Antibody replacements at a site on pyridoxamine 5'-phosphate oxidase

An aspartate, set between a proline and a glycine in a surface loop, was the most distinctive residue of this site on bacterial pyridoxamine 5'-phosphate oxidase. The binder was an antibody Fv.

Target sequence: MTKEEREEFLAKPFVGIISITHPDAGRAPVASPIWYDFTPEAGVWVLTGPTSIKGKALHQAKAFAMAVQEDFLPYRYVTASGPVVEVREAERERDLRPMAHRYLGEEEGDRYTATYPDGAFGHVYRMEPRYWLTNDNNKNPNLKPA

Starting heavy and light chains: VH: QVQLQQPGTDLVKPGASVKLSCKASGYDIDDANLHWVKQRPGQGLEWIGNIYALIDKTNQNEKFKNKATLTVDKSSSTAYMHLSSLTSEDSAVYYCAIIGIEEHYWGQGTTLTVSS VL: DIVMTQSQKFMSTSVGDRVSVTCKASQNILLVVAWYQQKPGQSPKALIYSASHRISGVPDRFTGSGSGTDFTLTISDVQSEDLTEYFCEQLFKYPYTFGGGTKLEIK

Computed backbone of the complex, before any changes:
């Protein structure tokens, strides 16, 4: 994929798989589905609790990979990885509501957001993409949709 | 089962300090968002603050910023609240609680009496 | 600070009745309200979170409703053990704040 193509792909609200070096030495990485957002200016960011397995891993590794794939033909995918360059407490209006709107739409996203206590929004972990792995199966005649 | 164990009573003199304890069992204290609440007869319930044990981050009601200090000893699975410069106004029941979206676990409370 | 007001300090009721305890927030707090029961000499017991979601193990006769600024805990078919004190709490914004309490008494 070109730079523009991979950035356009990541801008879509596909569910991503985050991969993070496990906090315990010798263990396979933490890998989990997660909501993410992306812009070229902000990079890739996620919301998760600092006490979750993902949060503990992120605090130690200070880096993650995000793998995103279409769940339909032609199964295009993009992986972006790099260092975590920002960690902060999430805010209802700045972070939680926009992320919920991205995946659920305005109405359902507002309902999702409305139940969270202050302090329960988790943390923002923002990664600057430095390494990319992409595959565009539209350019492969054997995997084109019917 | 989750339990938060607090001493039942503590008696202290005015001007002294006290360190109230809250021991968690059946729950990993690193996962805890642990809160402290004060209750005096006729004054109702007052939120003192919370501590995220894993990252040692506190949020406190400004009313208690110069009165209470919240800490966690992860090795003993015990949260502490240090109260300084005690007066009769500090005589109350003090609860610890783990409070999340769905999580609501409360200790039985410590009755603190400040008396000469 | 957000003020949570329970305008009735005492309410009289009878076993088998339906009673509603109200709580008003000084500003919009969305759905971020919990309700607690406290019996004499005991710690608070959570009944409802997120305005209407019952804590596991709480009897179905306890229901929560409301949004924004006006919230209600309703007890249908009141039992003798329900004749105790109830508090609301907002968790929308630090510092968390409690209502002043409403004590249910026998008529």
């Amino acid at each position: 994929m070109t730079k523009e193509e991979r950035e356009e792909f990541l801008a879509k609200p596909f569910v991503g798989i985050i991969s993070i070096t496990h906090p315990d030495a010798g263990r396979a990485p933490v890998a989990s589905p997660i909501w993410y957002d992306f812009t070229p200016e902000a990079g890739v960011w996620v919301l998760t609790g600092p006490t979750s397995i993902k949060g503990k891993a992120l605090h130690q590794a200070k880096a993650f990979a995000m793998a995103v794939q279409e769940d339909f033909l032609p199964y295009r995918y993009v992986t972006a990885s790099g260092p975590v360059v920002e960690v902060r407490e999430a805010e209802r209006e700045r972070d939680l509501r926009p992320m919920a709107h991205r995946y659920l739409g305005e109405e359902e996203g507002d309902r999702y957001t409305a139940t969270y206590p202050d302090g329960a929004f988790g943390h923002v972990y923002r990664m600057e993409p430095r390494y990319w792995l992409t595959n565009d199966n539209n350019k492969n005649p054997n995997l084109k949709p019917a | 089962q989750v339990q938060l164990q607090q001493p039942g009573t503590d008696l202290v003199k005015p001007g002294a300090s006290v360190k109230l304890s809250c021991k968690a069992s059946g729950y990993d204290i690193d996962d805890a968002n642990l809160h402290w609440v004060k209750q005096r007869p006729g004054q109702g319930l007052e939120w003192i603050g919370n501590i995220y044990a894993l990252i040692d981050k506190t949020n406190q009601n400004e009313k208690f910023k110069n009165k209470a200090t919240l800490t966690v000893d992860k090795s003993s699975s015990t949260a502490y609240m240090h109260l300084s410069s005690l007066t009769s106004e500090d005589s109350a029941v003090y609860y610890c609680a783990i409070i999340g979206i769905e999580e609501h676990y409360w200790g039985q409370g410590t009755t603190l009496t400040v008396s000469s | 600070d957000i003020v949570m007001t329970q305008s009735q300090k005492f309410m009289s009721t009878s076993v088998g009745d339906r009673v509603s305890v109200t709580c008003k927030a000084s500003q919009n707090i969305l759905l971020v309200v919990a309700w607690y029961q406290q019996k004499p000499g005991q710690s608070p017991k959570a009944l409802i979170y997120s305005a209407s979601h019952r804590i596991s193990g709480v009897p179905d006769r306890f229901t929560g409703s409301g949004s924004g600024t006006d919230f209600t805990l309703t007890i249908s078919d009141v039992q003798s053990e329900d004749l105790t004190e109830y508090f609301c709490e907002q968790l929308f914004k630090y510092p968390y704040t409690f209502g002043g309490g409403t004590k249910l008494e026998i008529k």

Every structure and every change in binding described here was computed, not measured. Residues are numbered sequentially along each chain, not by an antibody convention.

In the starting model, that aspartate, target Asp118, was hydrogen-bonded to light-chain Leu91, Tyr94 and Tyr96 in CDR-L3. CDR-L1 lay against the stretch just before it, target Ala114 to Pro117, while the heavy chain reached target Pro50, Thr51, Lys56 and Glu89. Each design was built on the best one so far, the incumbent, and compared with it.

1. Light-chain Phe92 to Gly altered a CDR-L3 residue that lay against target Arg92 and hydrogen-bonded to it through its backbone. The replacement was predicted to be damaging, and no reliable binding arrangement emerged. Glycine removes the ring and loosens the backbone, so it probably cost both packing and loop order.

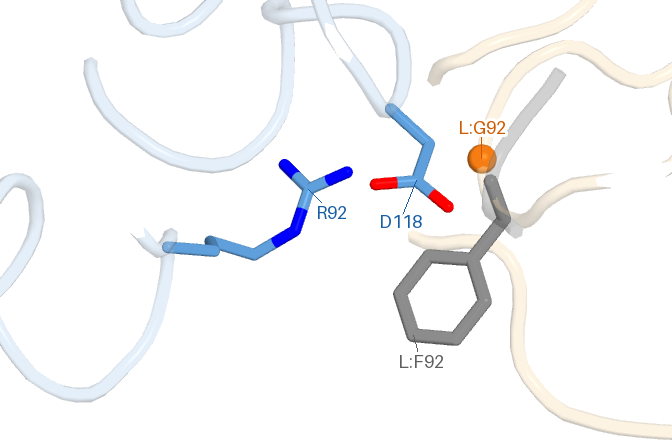
Light-chain Phe92 to Gly near target Arg92 and Asp118, with the old side chain in gray, the new one in orange and target residues in blue. Here and below, any dashes link polar atoms that lie close in one sampled model; the text counts only contacts that most of the models share.

2. Heavy-chain Leu54 to Ile was combined with light-chain Leu31 to Ala. Leu54, in CDR-H2, had touched target Thr51 and Lys56; Leu31, in CDR-L1, had rested on target Ala114 and shared a backbone hydrogen bond with it. The design underperformed in silico, and its placement was uncertain. Either the shifted branch of isoleucine or the smaller surface of alanine could have spoiled the fit.

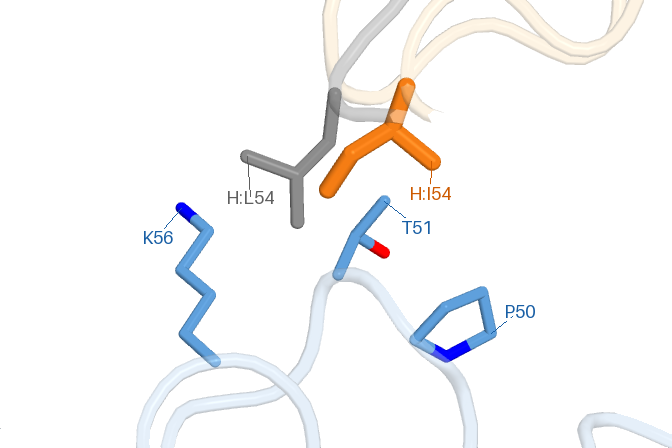
Heavy-chain Leu54 to Ile with target Pro50, Thr51 and Lys56.

3. Heavy-chain Ile101 to Leu came with light-chain Phe92 to Glu. Ile101, in CDR-H3, had covered target Tyr116 and Pro117, and Phe92 had lain along target Arg92. The pair was expected to reduce affinity and gave no dependable complex. Glutamate might attract an arginine, but it lacks a ring's flat packing surface. The reshaping at position 101 could equally have been responsible.

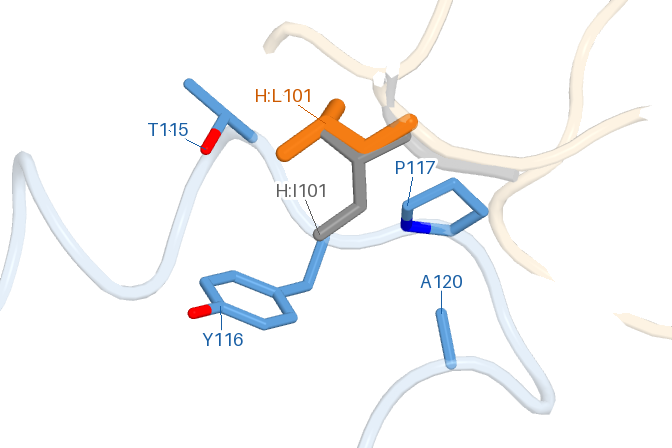
Heavy-chain Ile101 to Leu, laid onto the earlier design's pose, with target Thr115, Tyr116 and Pro117.

4. Heavy-chain Ile101 to Thr was paired with light-chain Tyr94 to His. Ile101 had contacted target Tyr116 and Pro117, while Tyr94 had packed against target Asp118 and Gly119 and bonded to Asp118 through its backbone. This design also underperformed in silico, with no convincing placement. Both new side chains were smaller, and threonine brought a hydroxyl to a hydrophobic contact, so either may have weakened packing.

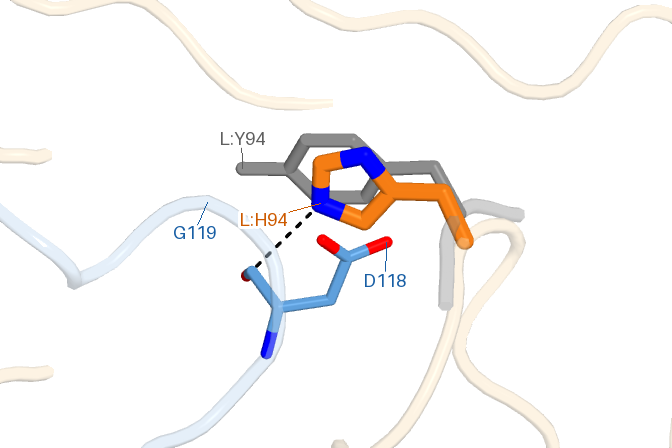
Light-chain Tyr94 to His with target Asp118 and Gly119.

5. Heavy-chain Ile55 to Leu accompanied light-chain Leu30 to Glu. Ile55, in CDR-H2, had touched target Pro50, and Leu30, in CDR-L1, had touched target Arg92 and Ala114. The design was expected to enhance affinity greatly and became the incumbent. Leu55 stayed on Pro50. Glu30 kept the Ala114 contact and formed a salt bridge with target Arg97, despite lying near the like-charged target Glu93, and light-chain Val32 gained contact with target Thr115. The salt bridge was a plausible source of the gain, although neither replacement was tested alone.

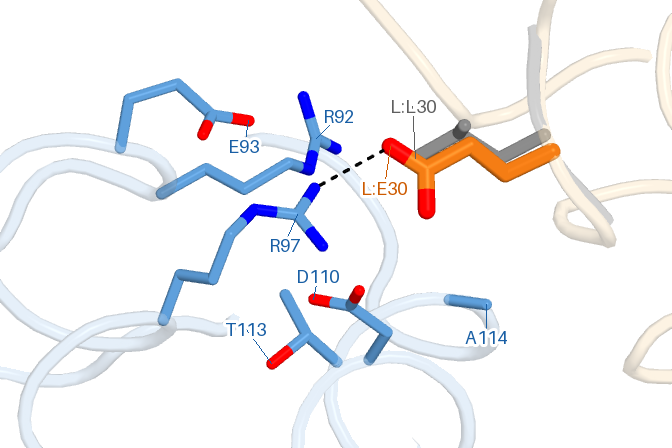
Light-chain Leu30 to Glu with target Arg92, Glu93, Arg97 and Ala114.

6. Light-chain Val32 to Ala and Tyr94 to Thr changed two loops at once. Val32, in CDR-L1, had nestled against target Thr115, Tyr116 and Pro117, and Tyr94 against target Asp118 and Gly119. The combination was predicted to be severely damaging, leaving the binding arrangement unresolved. Shrinking both side chains probably left too little surface against this stretch of the target.

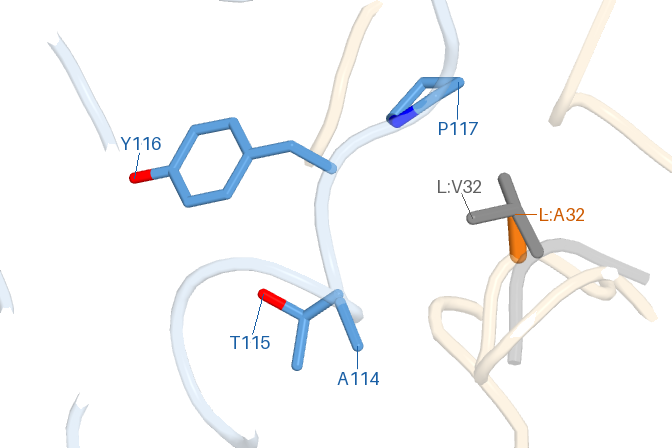
Light-chain Val32 to Ala with target Thr115, Tyr116 and Pro117.

7. Heavy-chain Ala53 to Pro was joined by light-chain Glu30 to Leu. Ala53, in CDR-H2, had made no consistent target contact, whereas Glu30 had paired with target Arg97. The design underperformed badly in silico and could not be placed reliably. Leucine could not keep the salt bridge, but the starting design had docked with leucine there, so proline may also have distorted CDR-H2.

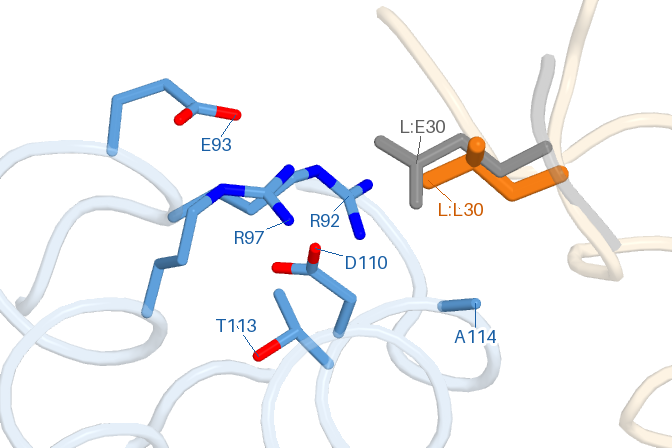
Light-chain Glu30 to Leu with target Glu93, Arg97 and Ala114.

8. Light-chain Leu31 to Ile was made together with light-chain Phe92 to Trp. Leu31 had by now been touching target Thr115 as well as Ala114, and Phe92 had rested on target Arg92. A sharp reduction in affinity was expected, and no trustworthy complex resulted. Branching close to the backbone might have disturbed the hydrogen bond at position 31, or the larger ring might have fitted poorly.

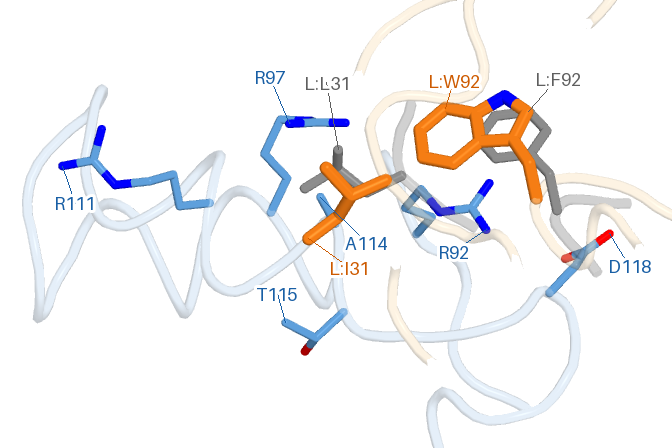
Light-chain Phe92 to Trp and Leu31 to Ile with target Arg92, Ala114 and Thr115.

9. Heavy-chain Asp31 to Gly was combined with light-chain Leu31 to Asn. The aspartate, in CDR-H1, had formed a salt bridge with target Lys56, and the leucine had held target Ala114 and Thr115. The pair was predicted to be strongly damaging. Gly31 only grazed target Thr51, though heavy-chain Asp28 took over the bridge to Lys56. Asn31 scarcely reached Ala114 and lost the backbone bond, while light-chain Glu30 lost Ala114 and Val32 lost target Thr115 and Tyr116. This loosening of CDR-L1 probably outweighed the contacts gained elsewhere.

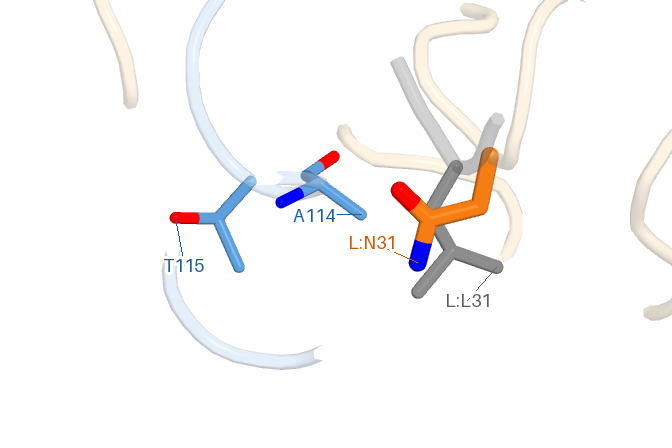
Light-chain Leu31 to Asn with target Ala114 and Thr115.

10. Light-chain Leu31 to Val, on its own, again altered the residue that had packed against target Ala114 and Thr115 and bonded to the Ala114 backbone. It underperformed by a wide margin in silico. Valine still touched Ala114, but the hydrogen bond disappeared, and both it and light-chain Val32 lost Thr115. Hydrophobicity alone was apparently insufficient: leucine's length and shape seemed to keep the loop seated.

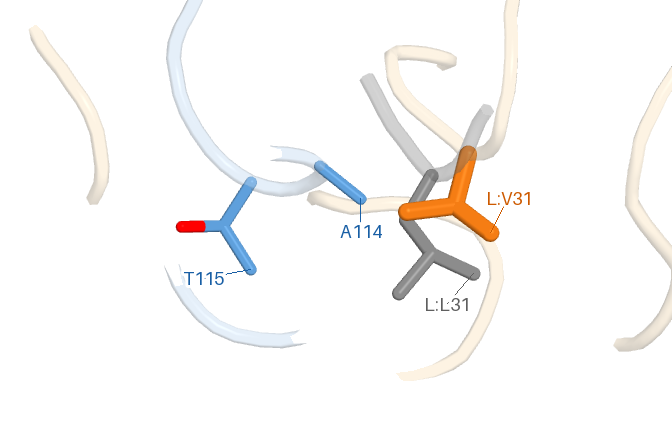
Light-chain Leu31 to Val with target Ala114 and Thr115.

11. Light-chain Glu30 to Phe and Phe92 to Trp changed the residues that had engaged target Arg97 and Arg92, respectively. The design was expected to reduce affinity substantially, and its docking was uncertain. Phenylalanine could not form the salt bridge, and two enlarged side chains may have crowded each other.

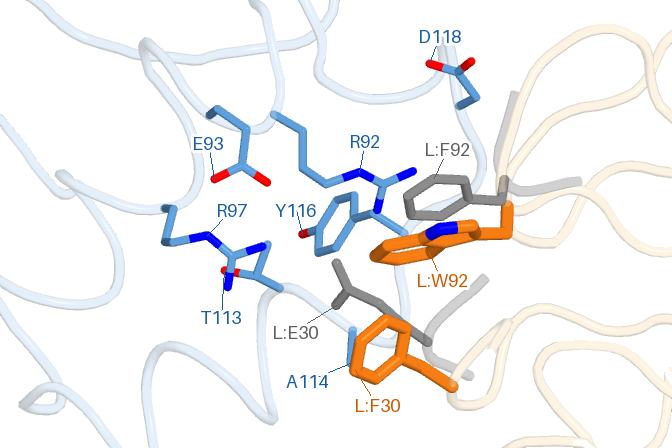
Light-chain Phe92 to Trp and Glu30 to Phe with target Arg92, Arg97 and Ala114.

12. Heavy-chain Tyr52 to Leu changed a CDR-H2 residue that had hydrogen-bonded to the backbone of target Gly119. The replacement was predicted to be advantageous, and this design became the incumbent. Leu52 gave up the hydrogen bond and only brushed target Pro50 and Thr51. These contacts did not explain the gain, although a smaller side chain may have let the loop settle more comfortably.

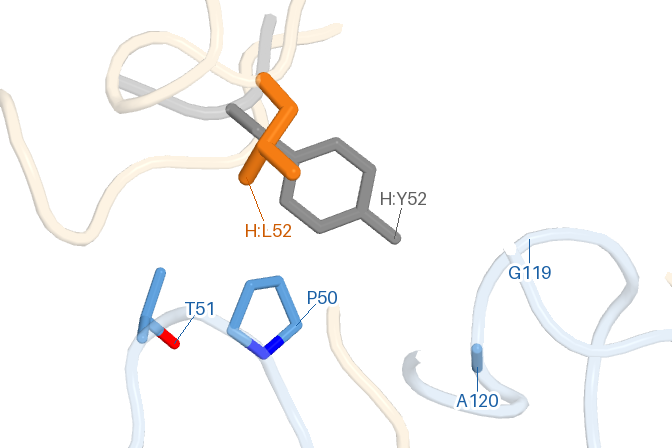
Heavy-chain Tyr52 to Leu with target Pro50, Thr51 and Gly119.

13. Light-chain Glu30 to Trp was the sole replacement, at the residue that had bridged to target Arg97 and touched target Ala114. It was predicted to be severely damaging, and no credible arrangement was found. A bulky neutral ring probably suited this charged patch far less than a carboxylate did.

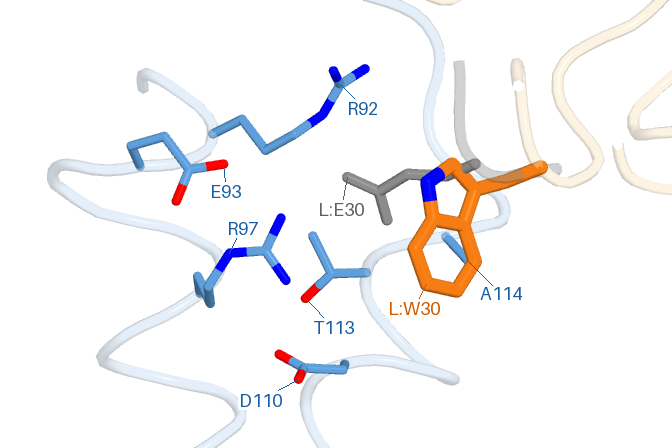
Light-chain Glu30 to Trp with target Glu93, Arg97 and Ala114.

14. Heavy-chain Leu55 to Gln came with light-chain Glu30 to Lys. Leu55 had rested on target Pro50, and Glu30 had paired with target Arg97 near target Glu93. The design greatly underperformed in silico, without a settled placement. Lysine might have complemented Glu93, but it would likely have repelled Arg97. Glutamine may also have been too polar for the proline contact.

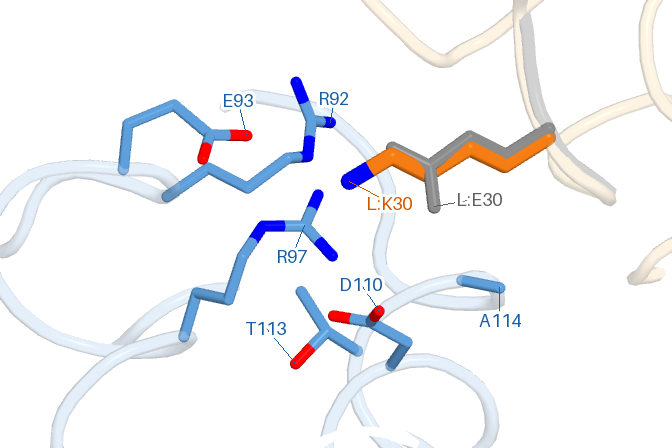
Light-chain Glu30 to Lys, laid onto the earlier design's pose, with target Arg92, Glu93 and Arg97.

15. Light-chain Ser50 to Lys was paired with light-chain Phe92 to Trp. Ser50, in CDR-L2, had touched target Thr115, and Phe92 had packed against and bonded to target Arg92. Affinity was expected to fall steeply. Both new residues kept those contacts, heavy-chain Leu55 gained target His59, and light-chain Glu30 moved away from target Glu93, while heavy-chain Ile101 lost target Tyr116. The added bulk may have shifted the antibody, but the contacts did not account for so large a drop.

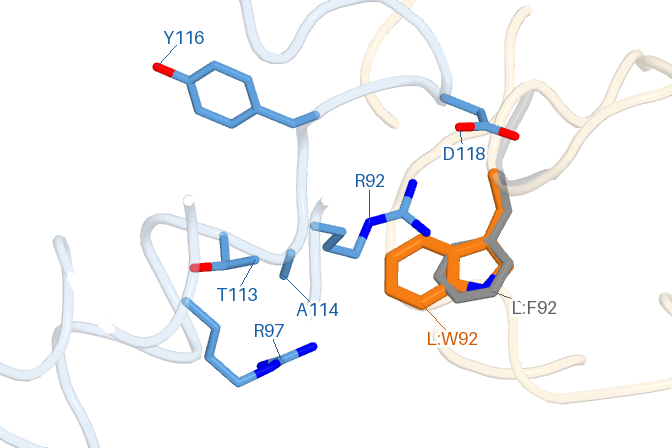
Light-chain Phe92 to Trp with target Arg92, Ala114 and Tyr116.

16. Light-chain Phe92 to Tyr accompanied light-chain Tyr94 to Arg. Phe92 had lain along target Arg92, and Tyr94 against target Asp118 and Gly119. The design outperformed the incumbent in silico and replaced it. Tyr92 preserved the packing and backbone bond to Arg92. Arg94 gave up Gly119 but kept its hold on Asp118, adding salt bridges to that residue and to target Glu89. Heavy-chain Leu52, Leu54 and Leu55 also gained packing on target Pro50, Lys56 and His59, respectively. A long cation between two carboxylates was the likeliest benefit, though a contribution from Tyr92 could not be excluded.

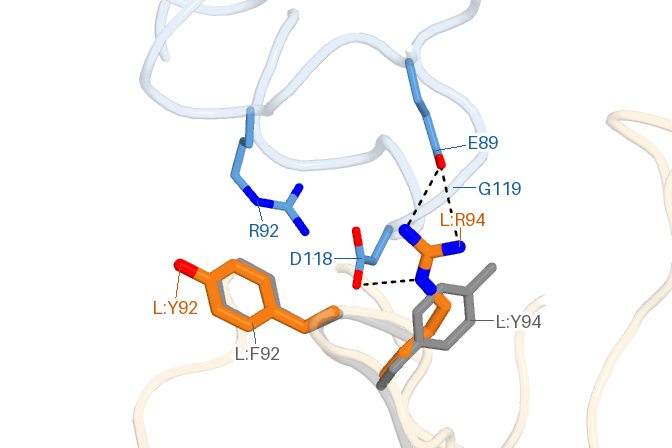
Light-chain Tyr94 to Arg and Phe92 to Tyr with target Glu89, Arg92 and Asp118.

17. Light-chain Val32 to Leu lengthened the side chain that had sat against target Thr115, Tyr116 and Pro117. It was predicted to be highly damaging. Leu32 kept Tyr116 and Pro117 but exchanged Thr115 for target Ala114, and light-chain Leu31 lost both its backbone bond to Ala114 and its contact with Thr115. The extra carbon probably pushed CDR-L1 out of position.

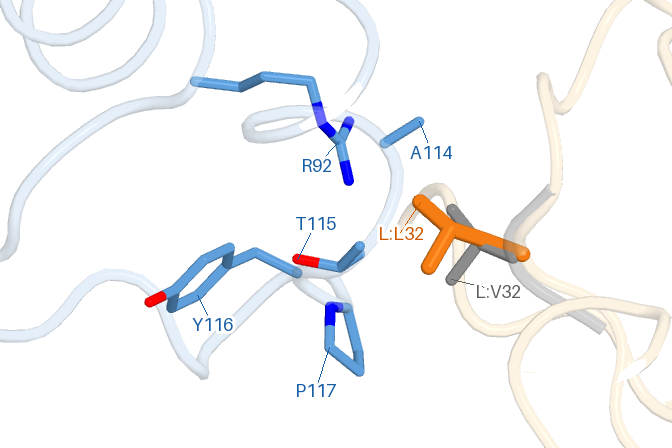
Light-chain Val32 to Leu with target Ala114, Thr115, Tyr116 and Pro117.

Design 16 was the best overall, with a confidently modelled interface and far better predicted binding than the start. It carried heavy-chain Tyr52 to Leu and Ile55 to Leu, and light-chain Leu30 to Glu, Phe92 to Tyr and Tyr94 to Arg.

Final heavy and light chains: VH: QVQLQQPGTDLVKPGASVKLSCKASGYDIDDANLHWVKQRPGQGLEWIGNILALLDKTNQNEKFKNKATLTVDKSSSTAYMHLSSLTSEDSAVYYCAIIGIEEHYWGQGTTLTVSS VL: DIVMTQSQKFMSTSVGDRVSVTCKASQNIELVVAWYQQKPGQSPKALIYSASHRISGVPDRFTGSGSGTDFTLTISDVQSEDLTEYFCEQLYKRPYTFGGGTKLEIK

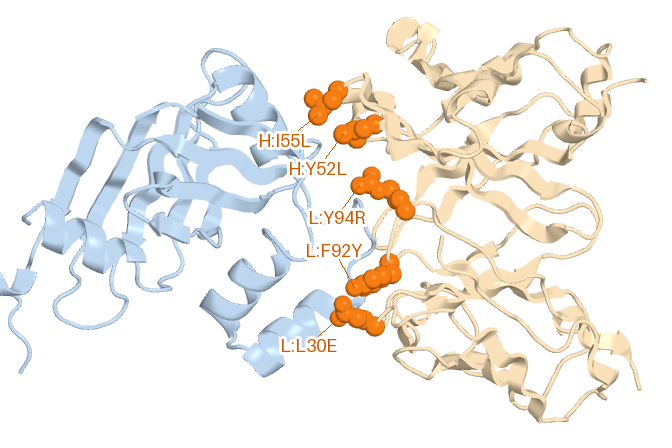
The whole final complex, with the target in pale blue, the binder in pale orange and side chains that differ from the start as orange spheres.

The predictions favored a close fit along target Ala114 to Asp118, flanked by complementary charges. On the light chain, that meant Leu31 and compact Val32 against Ala114 to Pro117, with Leu91 and Tyr96 hydrogen-bonded to the Asp118 backbone. It also meant an acid at position 30 for target Arg97, an arginine at 94 for target Glu89 and Asp118, and tyrosine or phenylalanine at 92 against target Arg92. On the heavy chain, leucines at 52, 54 and 55 covered the region around target Pro50, while Asp31 and Lys57 paired with target Lys56 and Glu89.

The predictions argued most directly against valine at light-chain 31, leucine at 32, tryptophan at 30 and glycine at 92, each tested alone. Tryptophan at light-chain 92, lysine at light-chain 30 or 50, and replacements of heavy-chain Ile101 appeared only in unfavorable pairs, so they were suspect on weaker evidence. Above all, the models favored keeping the backbone bond between light-chain Leu31 and target Ala114, whose loss accompanied large predicted drops in affinity even after conservative replacements.